Substitutions in a nanobody modelled against a DUF6705 domain-containing protein

Target, a DUF6705 domain-containing protein from Flavobacteriales: MKKTAVLFSLFIASVSCTAQTLPLNTYLDDIPNNAYVKDLDNELKAYTGVYEASFENKKITLYLTKQENKIEKSINKTYFMDALVVKYVVKNASDSVLQDTKNITSNNNQLYSIATRAAQNEVTLLYSGTNCSVGWGVVILKKLNANQLSWEYRPNDIILDDATCPPGIDLTIYLPETKDLIFTKAFDFGEVRTK

Starting nanobody, the first template (numbered sequentially along the chain): QVQLVESGGALVQPGGSLRLSCAASGFIFSLYNVRWYRQAPGKEREWVAGMNGGSGSTSYEDSVKGRFTISRDDARNTVYLQMNSLKPEDTAVYYCNVNGYDSYWGQGTQVTVSS

In silico complex, binder last:
């Protein structure tokens, strides 16, 4: 009896809960709850900085930063990941701001990485869409050299419900709906101009 | 190769329930719009229910609201259509569609509501 009780106690006490660290691009099916999908090869750093492009008489500025340990919630699953997070500002030809996402806390206008293809110098971003998630879809960034990214964005269609997206809401998509648009780095974050 | 496989179609009595499944291989449902369509004999294919990708927001055709529920299981790469309070008018071939970067259709599953 005493030996059996000790054996049962030892089996129970040997269970340990540790957060699992997984490589970037692990498929969702293979990510346990509370796991950490980490940028082990530091792939995302090469994309960080401030980038600019012009499209259809608008100026688009992208602010690319790496966020570590970002909480991701999917249906039936919560986990953490390293991601490239993109804030953006769109101005018209007169320098008036049409959209600015630097300080938005809503679920709309989020733009962040969900996958990379390191051999192709590619990052896939998910755009959550403008109001009512209109324009949600995939953005593909390809690093052409140290200072230039190519951009491809084609919004998915969406079915709207008048109860949750009433008529009269501004559904404008300000991000460039195009491919092969070149964004050029204006400066890196953390660069201090001492001159 | 990307494939969509619908299942769960059957003969059922009026007022009954049925759960349709749409299983995918080769991609992740959360990055696509998922939609159910149906086609009755002699009629055009019509939209029934949808779940938008990204947000996961759902929408339903008016005649099925409150009776049908679309859901998704990202761990199993499967989408469901729970159909309750079935009526003879729900008789159709039901198709799963995913729409996003690419568009894919399943082969359909027959639902028959008859006493």
């Amino acid at each position: 009896m005493k030996k059996t009780a000790v054996l049962f106690s030892l089996f129970i006490a040997s269970v340990s809960c540790t957060a699992q660290t997984l490589p970037l691009n692990t498929y969702l099916d293979d990510i346990p709850n509370n796991a950490y999908v980490k940028d082990l090869d530091n792939e995302l750093k090469a994309y960080t900085g401030v980038y600019e492009a012009s499209f259809e008489n608008k100026k688009i500025t992208l602010y690319l930063t790496k966020q570590e340990n970002k909480i991701e919630k999917s249906i039936n699953k919560t986990y953490f990941m390293d991601a490239l997070v993109v804030k953006y500002v769109v101005k018209n030809a007169s320098d008036s701001v049409l959209q600015d996402t630097k300080n938005i806390t809503s679920n709309n206008n989020q733009l962040y990485s969900i996958a990379t293809r390191a051999a192709q110098n590619e990052v896939t971003l998910l755009y959550s869409g403008t109001n009512c998630s209109v324009g949600w879809g995939v953005v593909i960034l390809k690093k052409l050299n140290a200072n230039q990214l190519s951009w491809e964005y084609r919004p998915n269609d969406i079915i709207l419900d008048d109860a949750t997206c009433p008529p009269g809401i501004d559904l404008t998509i300000y991000l460039p709906e195009t491919k092969d648009l070149i964004f050029t780095k204006a400066f890196d974050f953390g660069e201090v101009r001492t001159k | 190769q990307v494939q969509l496989v619908e299942s769960g179609g059957a003969l059922v009595q009026p007022g009954g329930s049925l759960r349709l499944s749409c299983a995918a291989s080769g991609f992740i449902f959360s990055l696509y719009n998922v939609r159910w369509y149906r086609q009755a004999p002699g009629k055009e294919r019509e939209w029934v229910a949808g779940m938008n990708g990204g947000s996961g927001s759902t929408s339903y055709e008016d005649s099925v609201k409150g009776r049908f529920t679309i859901s998704r299981d990202d761990a199993r790469n499967t989408v469901y259509l729970q159909m309750n309070s079935l009526k003879p008018e729900d008789t159709a071939v039901y198709y799963c569609n995913v729409n996003g970067y690419d568009s894919y259709w399943g082969q359909g599953t027959q639902v028959t509501v008859s006493s």

All structures and binding outcomes described here were computed, not measured.

Round 1. R35S and S55N were introduced. In CDR1, R35 had formed a salt bridge with target D157 and packed against target I159, while S55 in CDR2 had grazed target S133. The variant was predicted to bind much more weakly. It had no reliable pose, perhaps because serine is too short to replace either contact of the arginine.

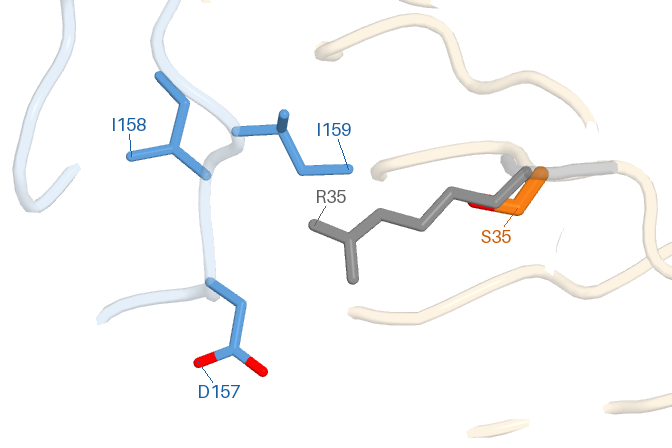
R35S near target D157, I158 and I159, with the old side chain gray, the new one orange and target residues blue. In every panel, a dashed line is a polar contact in that particular model; a bond that most other predictions lack is treated as absent in the text.

Round 2. N52F and G53D altered CDR2. N52 had rested on target I158 and hydrogen-bonded to the backbone of target I159; G53 had brushed target W136. Much weaker binding was predicted, and no dependable placement emerged. Phenylalanine cannot make the side-chain hydrogen bond, and aspartate may have crowded the tryptophan.

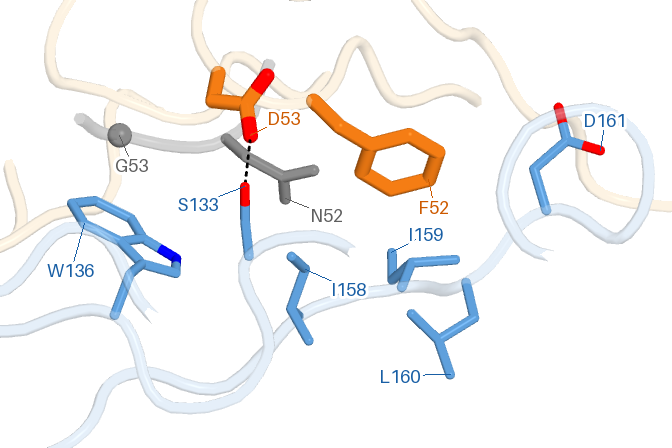
N52F and G53D with target W136, I158 and I159.

Round 3. Y32T in CDR1 and G54N in CDR2 replaced two residues at the edge of target W136. This pair was predicted to bind far more weakly, with an uncertain pose. Such slight original contacts did not explain the loss, although either residue may have supported its loop's shape.

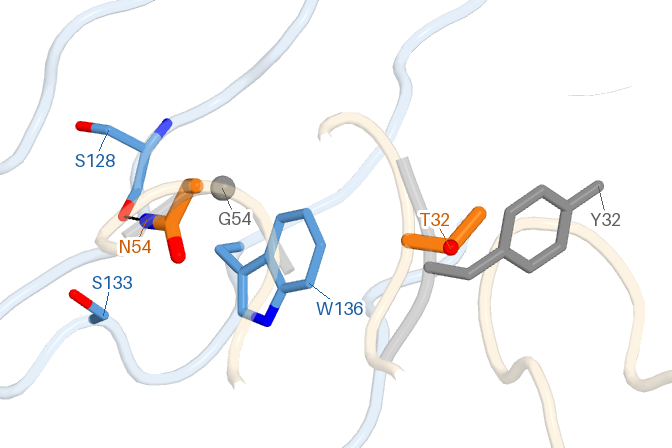
G54N and Y32T near target S128, S133 and W136.

Round 4. L31I and N33E were made in CDR1. L31 had lain against target I114, and N33 had packed on target W136 while hydrogen-bonding to target D157, including its backbone. Predicted binding became much weaker, and the complex could not be modelled confidently. Glutamate plausibly removed a hydrogen-bond donor and brought negative charge close to the aspartate.

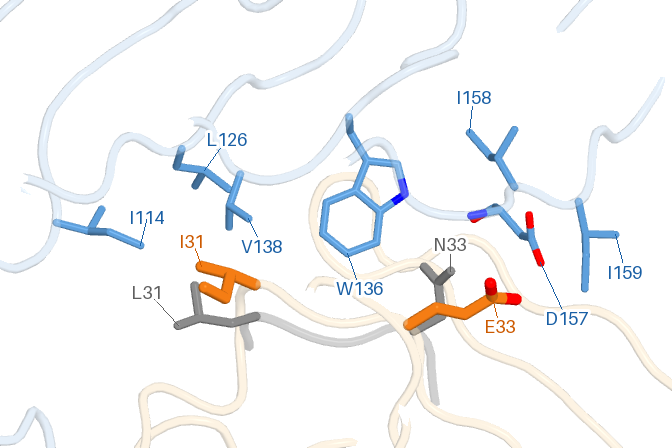
L31I and N33E with target I114, W136 and D157.

Round 5. Y32W was combined with N52T. Y32 had only skimmed target W136, whereas N52 had engaged target I158 and the I159 backbone. The variant was predicted to bind much more weakly and lacked a trustworthy pose. Threonine may have been too short for the backbone bond, though the bulkier tryptophan could also have interfered.

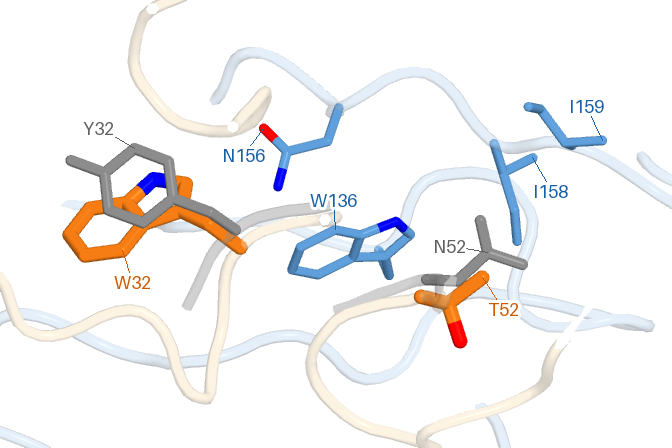
N52T and Y32W, laid onto the template's pose, near target W136, I158 and I159.

Round 6. S55N was paired with G100R in CDR3. The original residues had lightly touched target S133 and N156, respectively. Predicted binding was essentially unchanged, and the template was kept. N55 packed against and hydrogen-bonded to target S133, R100 lay on target V138 and N156, and binder Y101 also reached V138, all without net benefit. The tolerance of N55 here pointed toward R35S as the likelier problem in round 1.

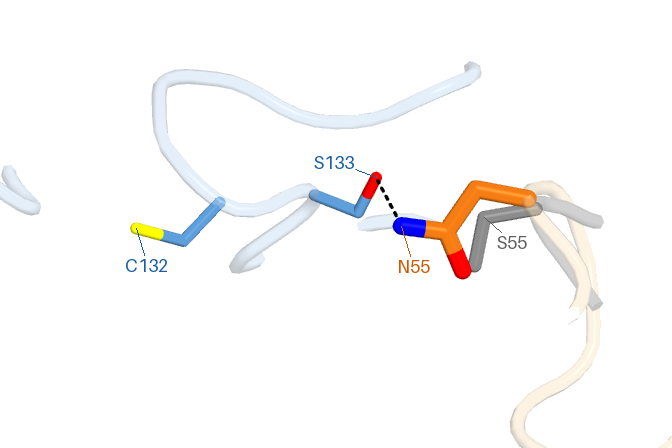
S55N beside target C132 and S133.

Round 7. N33G and G53F were tested. N33 had engaged target W136 and D157, and G53 had sat at the margin of W136. The model predicted far weaker binding and found no convincing pose. Glycine removed the side chain serving both target residues, and phenylalanine may not have fitted at position 53.

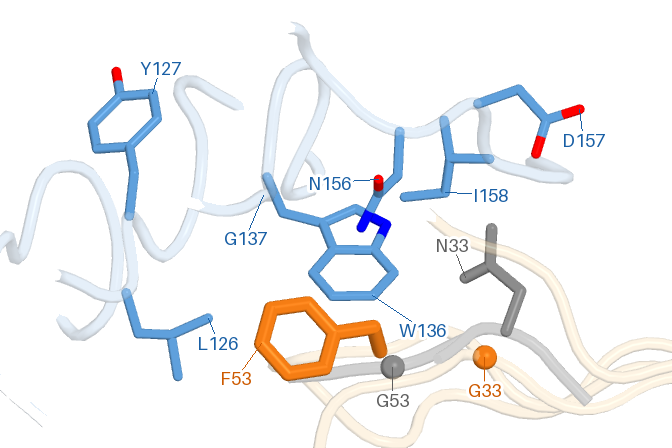
G53F and N33G, laid onto the template's pose, near target W136 and D157.

Round 8. S55D and G56L changed adjacent CDR2 residues. S55 had grazed target S133, and G56 had made no consistent contact. The variant was predicted to bind more tightly and became the template. D55 packed against target S133, and L56 reached target I75. Covering that hydrophobic loop residue probably helped, although the two contributions were not separated.

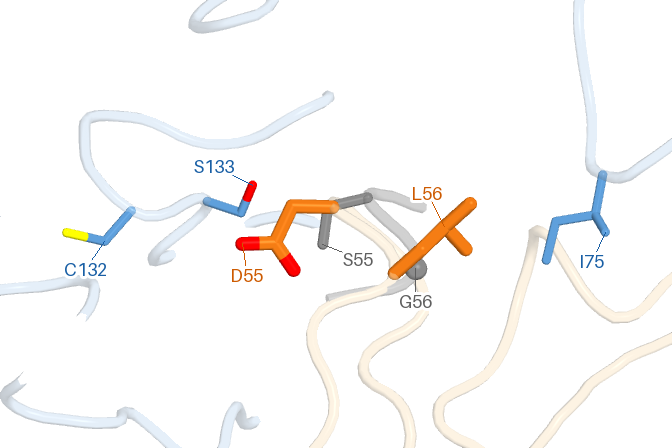
S55D and G56L with target I75, C132 and S133.

Round 9. L31S was made together with Y101W in CDR3. L31 had contacted target I114. Y101 had lain on target I140 and R154, hydrogen-bonding to target E152 and, through its backbone, to target N156. Tighter binding was predicted, and both substitutions were carried forward. The backbone of S31 now bonded to target N156, W101 covered target V138, I140, E152 and R154, and binder M51 met target I75. The broader indole may have suited this strand surface well enough to offset the tyrosine's lost hydrogen bonds.

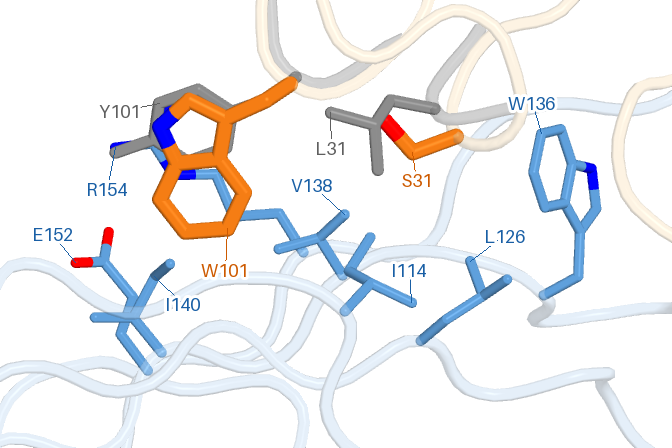
Y101W and L31S with target I114, V138, I140, E152 and R154.

Round 10. S30D in CDR1 accompanied L56F. S30 had brushed target L126 and W136, and L56 had packed against target I75. This design was predicted to bind more tightly and replaced the template. D30 made only glancing contacts, but F56 spread across target S74 and I75, while binder framework residues D73 and D74 gained hydrogen bonds to target N76. A closer fit to that target loop was a plausible explanation.

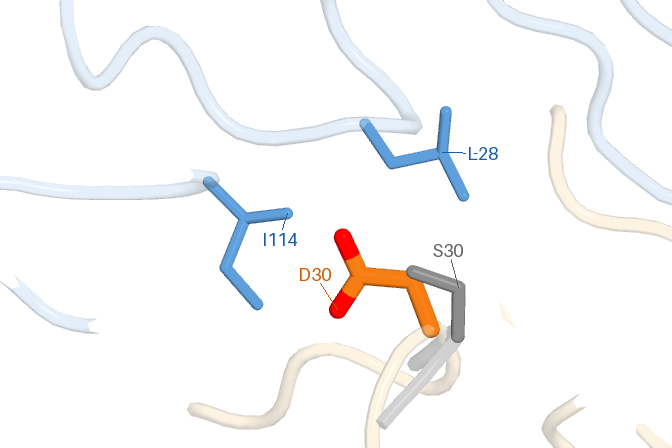
S30D near target L28 and I114.

Round 11. F56G and W101Y restored two starting residues. F56 had covered target S74 and I75, and W101 had spanned target V138, I140, E152 and R154. The variant was predicted to bind much more weakly, with no reliable pose. Reducing nonpolar coverage at two patches probably contributed, though this did not explain why the starting design could be placed with the same two residues.

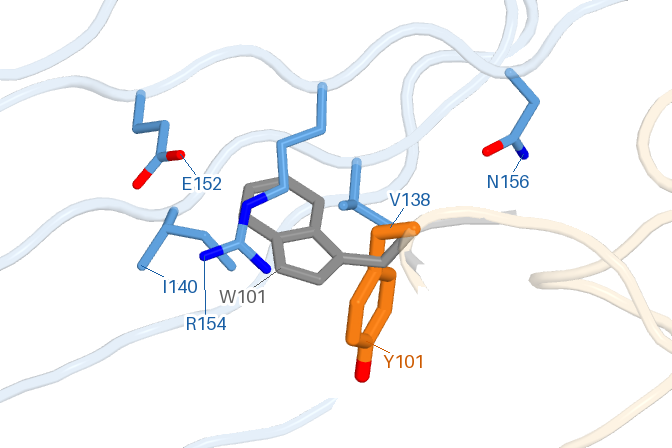
W101Y with target V138, I140, E152, R154 and N156.

Round 12. F56W was combined with N99P in CDR3. F56 had rested on target S74 and I75, and N99 had just reached target D157. Binding was predicted to be far weaker, and the placement was uncertain. Proline may have distorted CDR3, or tryptophan may have been too large for the target loop.

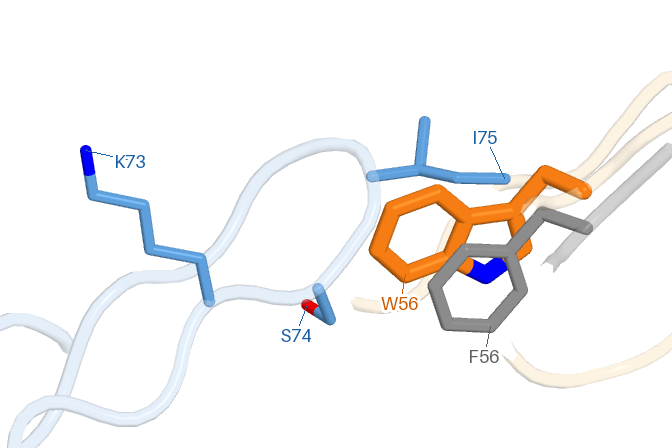
F56W beside target K73, S74 and I75.

Round 13. D30R and N99Q were introduced. D30 had skimmed target L28, I114, L126 and W136, and N99 had grazed target D157. The resulting design was predicted to bind more tightly and became the template. R30 formed a salt bridge with target E72, and Q99 packed against target D157 and hydrogen-bonded to its backbone, probably because both side chains reached farther. Target R154 gained a salt bridge from binder D102 and a backbone hydrogen bond from binder W101. These gains apparently outweighed the loss of the R35 salt bridge and of binder M51 and F56 contacts with target I75 and S74, respectively.

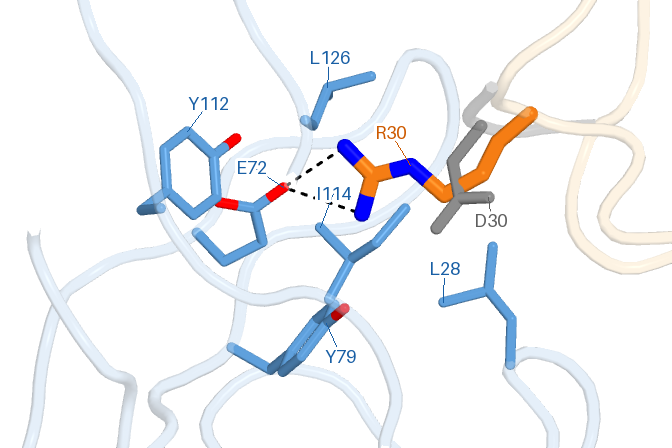
D30R with target L28, E72, Y79 and I114.

Round 14. F56G and W101Y were applied to the new template, in which F56 lay on target I75 and W101 covered target V138, I140, E152 and R154. Much weaker binding was predicted. G56 made no lasting contact, whereas Y101 kept the same neighbours and added hydrogen bonds to target E152 and N156. Binder R35 regained its salt bridge, but D102 lost its own, and D74 and Q99 also lost contacts. The extra polar bonds seemingly could not compensate for these losses and the reduced aromatic surface.

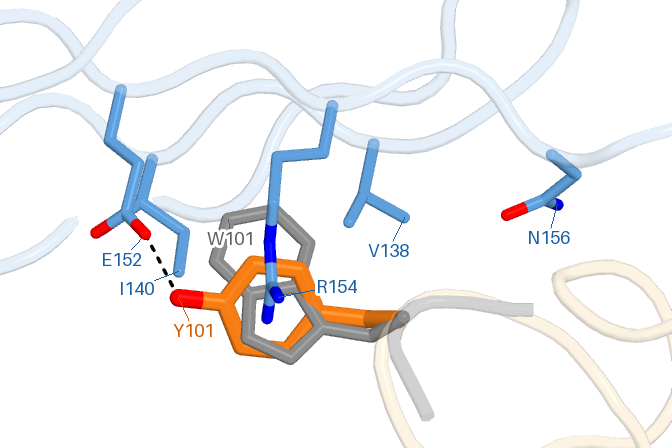
W101Y among target V138, I140, E152, R154 and N156.

Round 15. G53D and G54D replaced the CDR2 glycines bordering target W136. The variant was predicted to bind far more weakly and could not be placed with confidence. Adjacent carboxylates, next to binder D55, may have repelled one another or disrupted a turn that needed glycine.

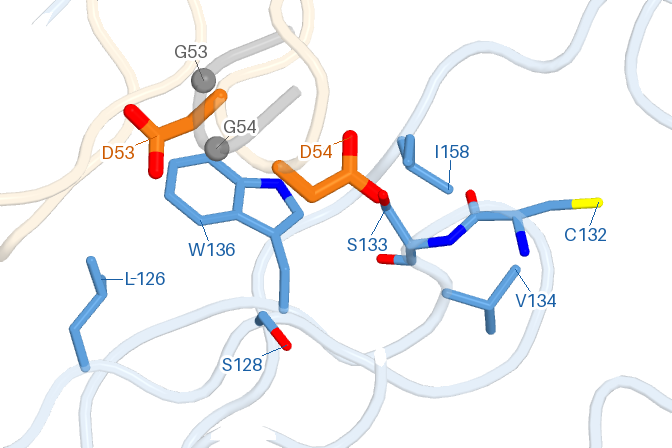
G54D and G53D, laid onto the template's pose, near target S133, W136 and I158.

Round 16. G53L was paired with Q99N. G53 had brushed target W136, and Q99 had packed against target D157 and bonded to its backbone. Predicted binding was much weaker. L53 gained no real packing, and N99 only grazed target D157. Binder N52 moved onto target W136, losing target I158 and the I159 backbone bond, which suggested that leucine had displaced CDR2.

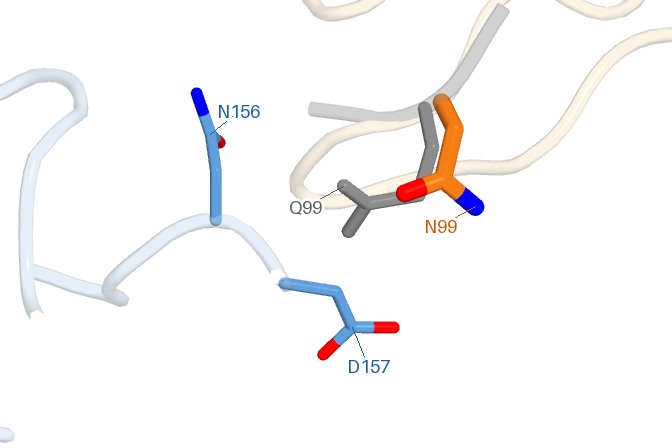
Q99N beside target N156 and D157.

Round 17. F56Y and S59A were made in CDR2, where F56 had packed against target I75 and S59 had lightly touched target I159. The variant was predicted to bind about as tightly as the template, which was retained. Y56 contacted target S74 and I75 and hydrogen-bonded to the I75 backbone, A59 rested on target I159, and binder M51 returned to I75. The new bond may simply have replaced one with water.

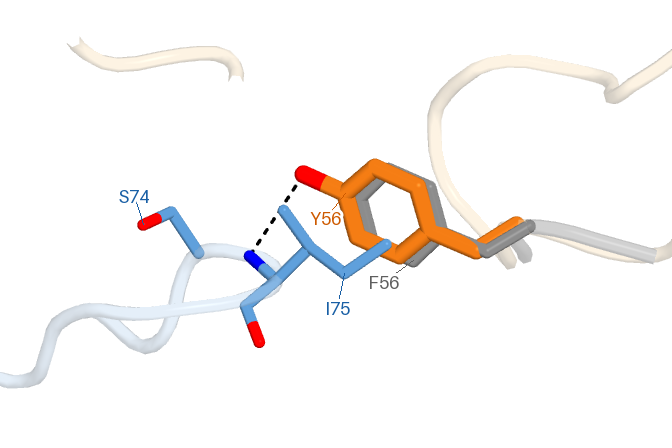
F56Y with target S74 and I75.

Round 18. R35F was combined with G53L. R35 had packed against target I159, and G53 had skimmed target W136. The model predicted much weaker binding. F35 preserved the I159 contact, and L53 still only skimmed W136. As in round 16, binder N52 shifted onto W136 and lost its backbone bond; binder D102 also lost its salt bridge. The recurring shift implicated G53L, although neither substitution was tested alone.

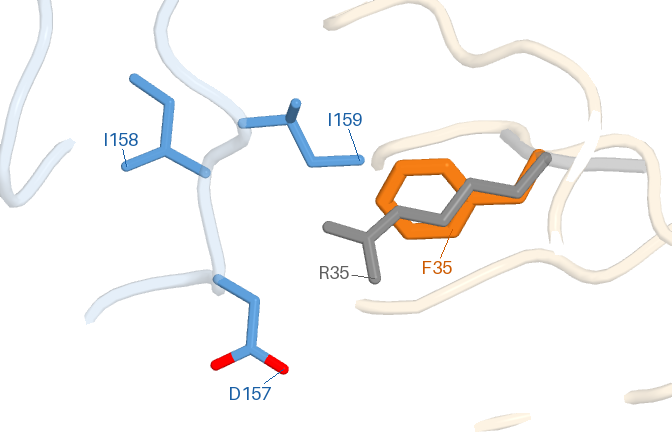
R35F near target D157, I158 and I159.

The best design was the round 13 template, which carried S30R, L31S, S55D, G56F, N99Q and Y101W. It had a confidently modelled interface and was predicted to bind much more tightly than the starting nanobody.

Final sequence: QVQLVESGGALVQPGGSLRLSCAASGFIFRSYNVRWYRQAPGKEREWVAGMNGGDFSTSYEDSVKGRFTISRDDARNTVYLQMNSLKPEDTAVYYCNVQGWDSYWGQGTQVTVSS

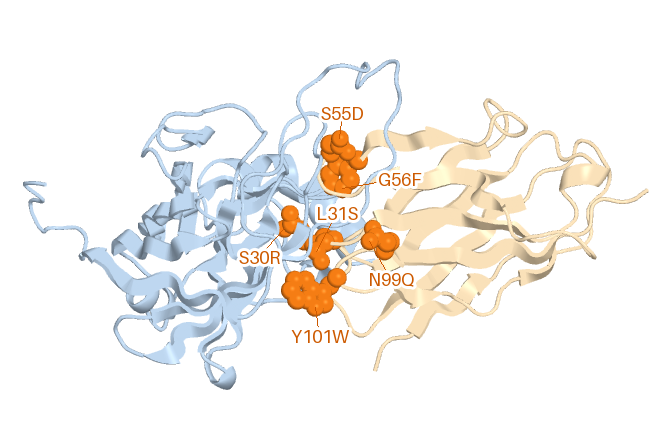
The whole final complex, with the target pale blue, the binder pale orange and side chains differing from the start as orange spheres.

The predictions favored a binder that gripped target W136 and the N156–I159 loop through hydrogen bonds and packing. The binder's polar contacts there came from the S31 backbone and from N33, N52 and Q99, while R35 and framework W47 lay against target I159. On either side, the favored designs placed tryptophan at binder position 101 over target V138, I140, E152 and R154, and phenylalanine, or comparably tyrosine, at position 56 on target I75. Binder R30 and D102 complemented the charges of target E72 and R154, and binder D55 bonded to target S133.

The predictions argued against replacing binder Y32, N33, R35, N52, G53 or G54, since every variant that did so fared much worse, as did those with proline at 99 or with positions 56 and 101 both reverted. Because substitutions always came in pairs, these individual preferences remained inferences. Overall, the models favored keeping the central asparagines and glycines while extending aromatic packing and charge pairing around them.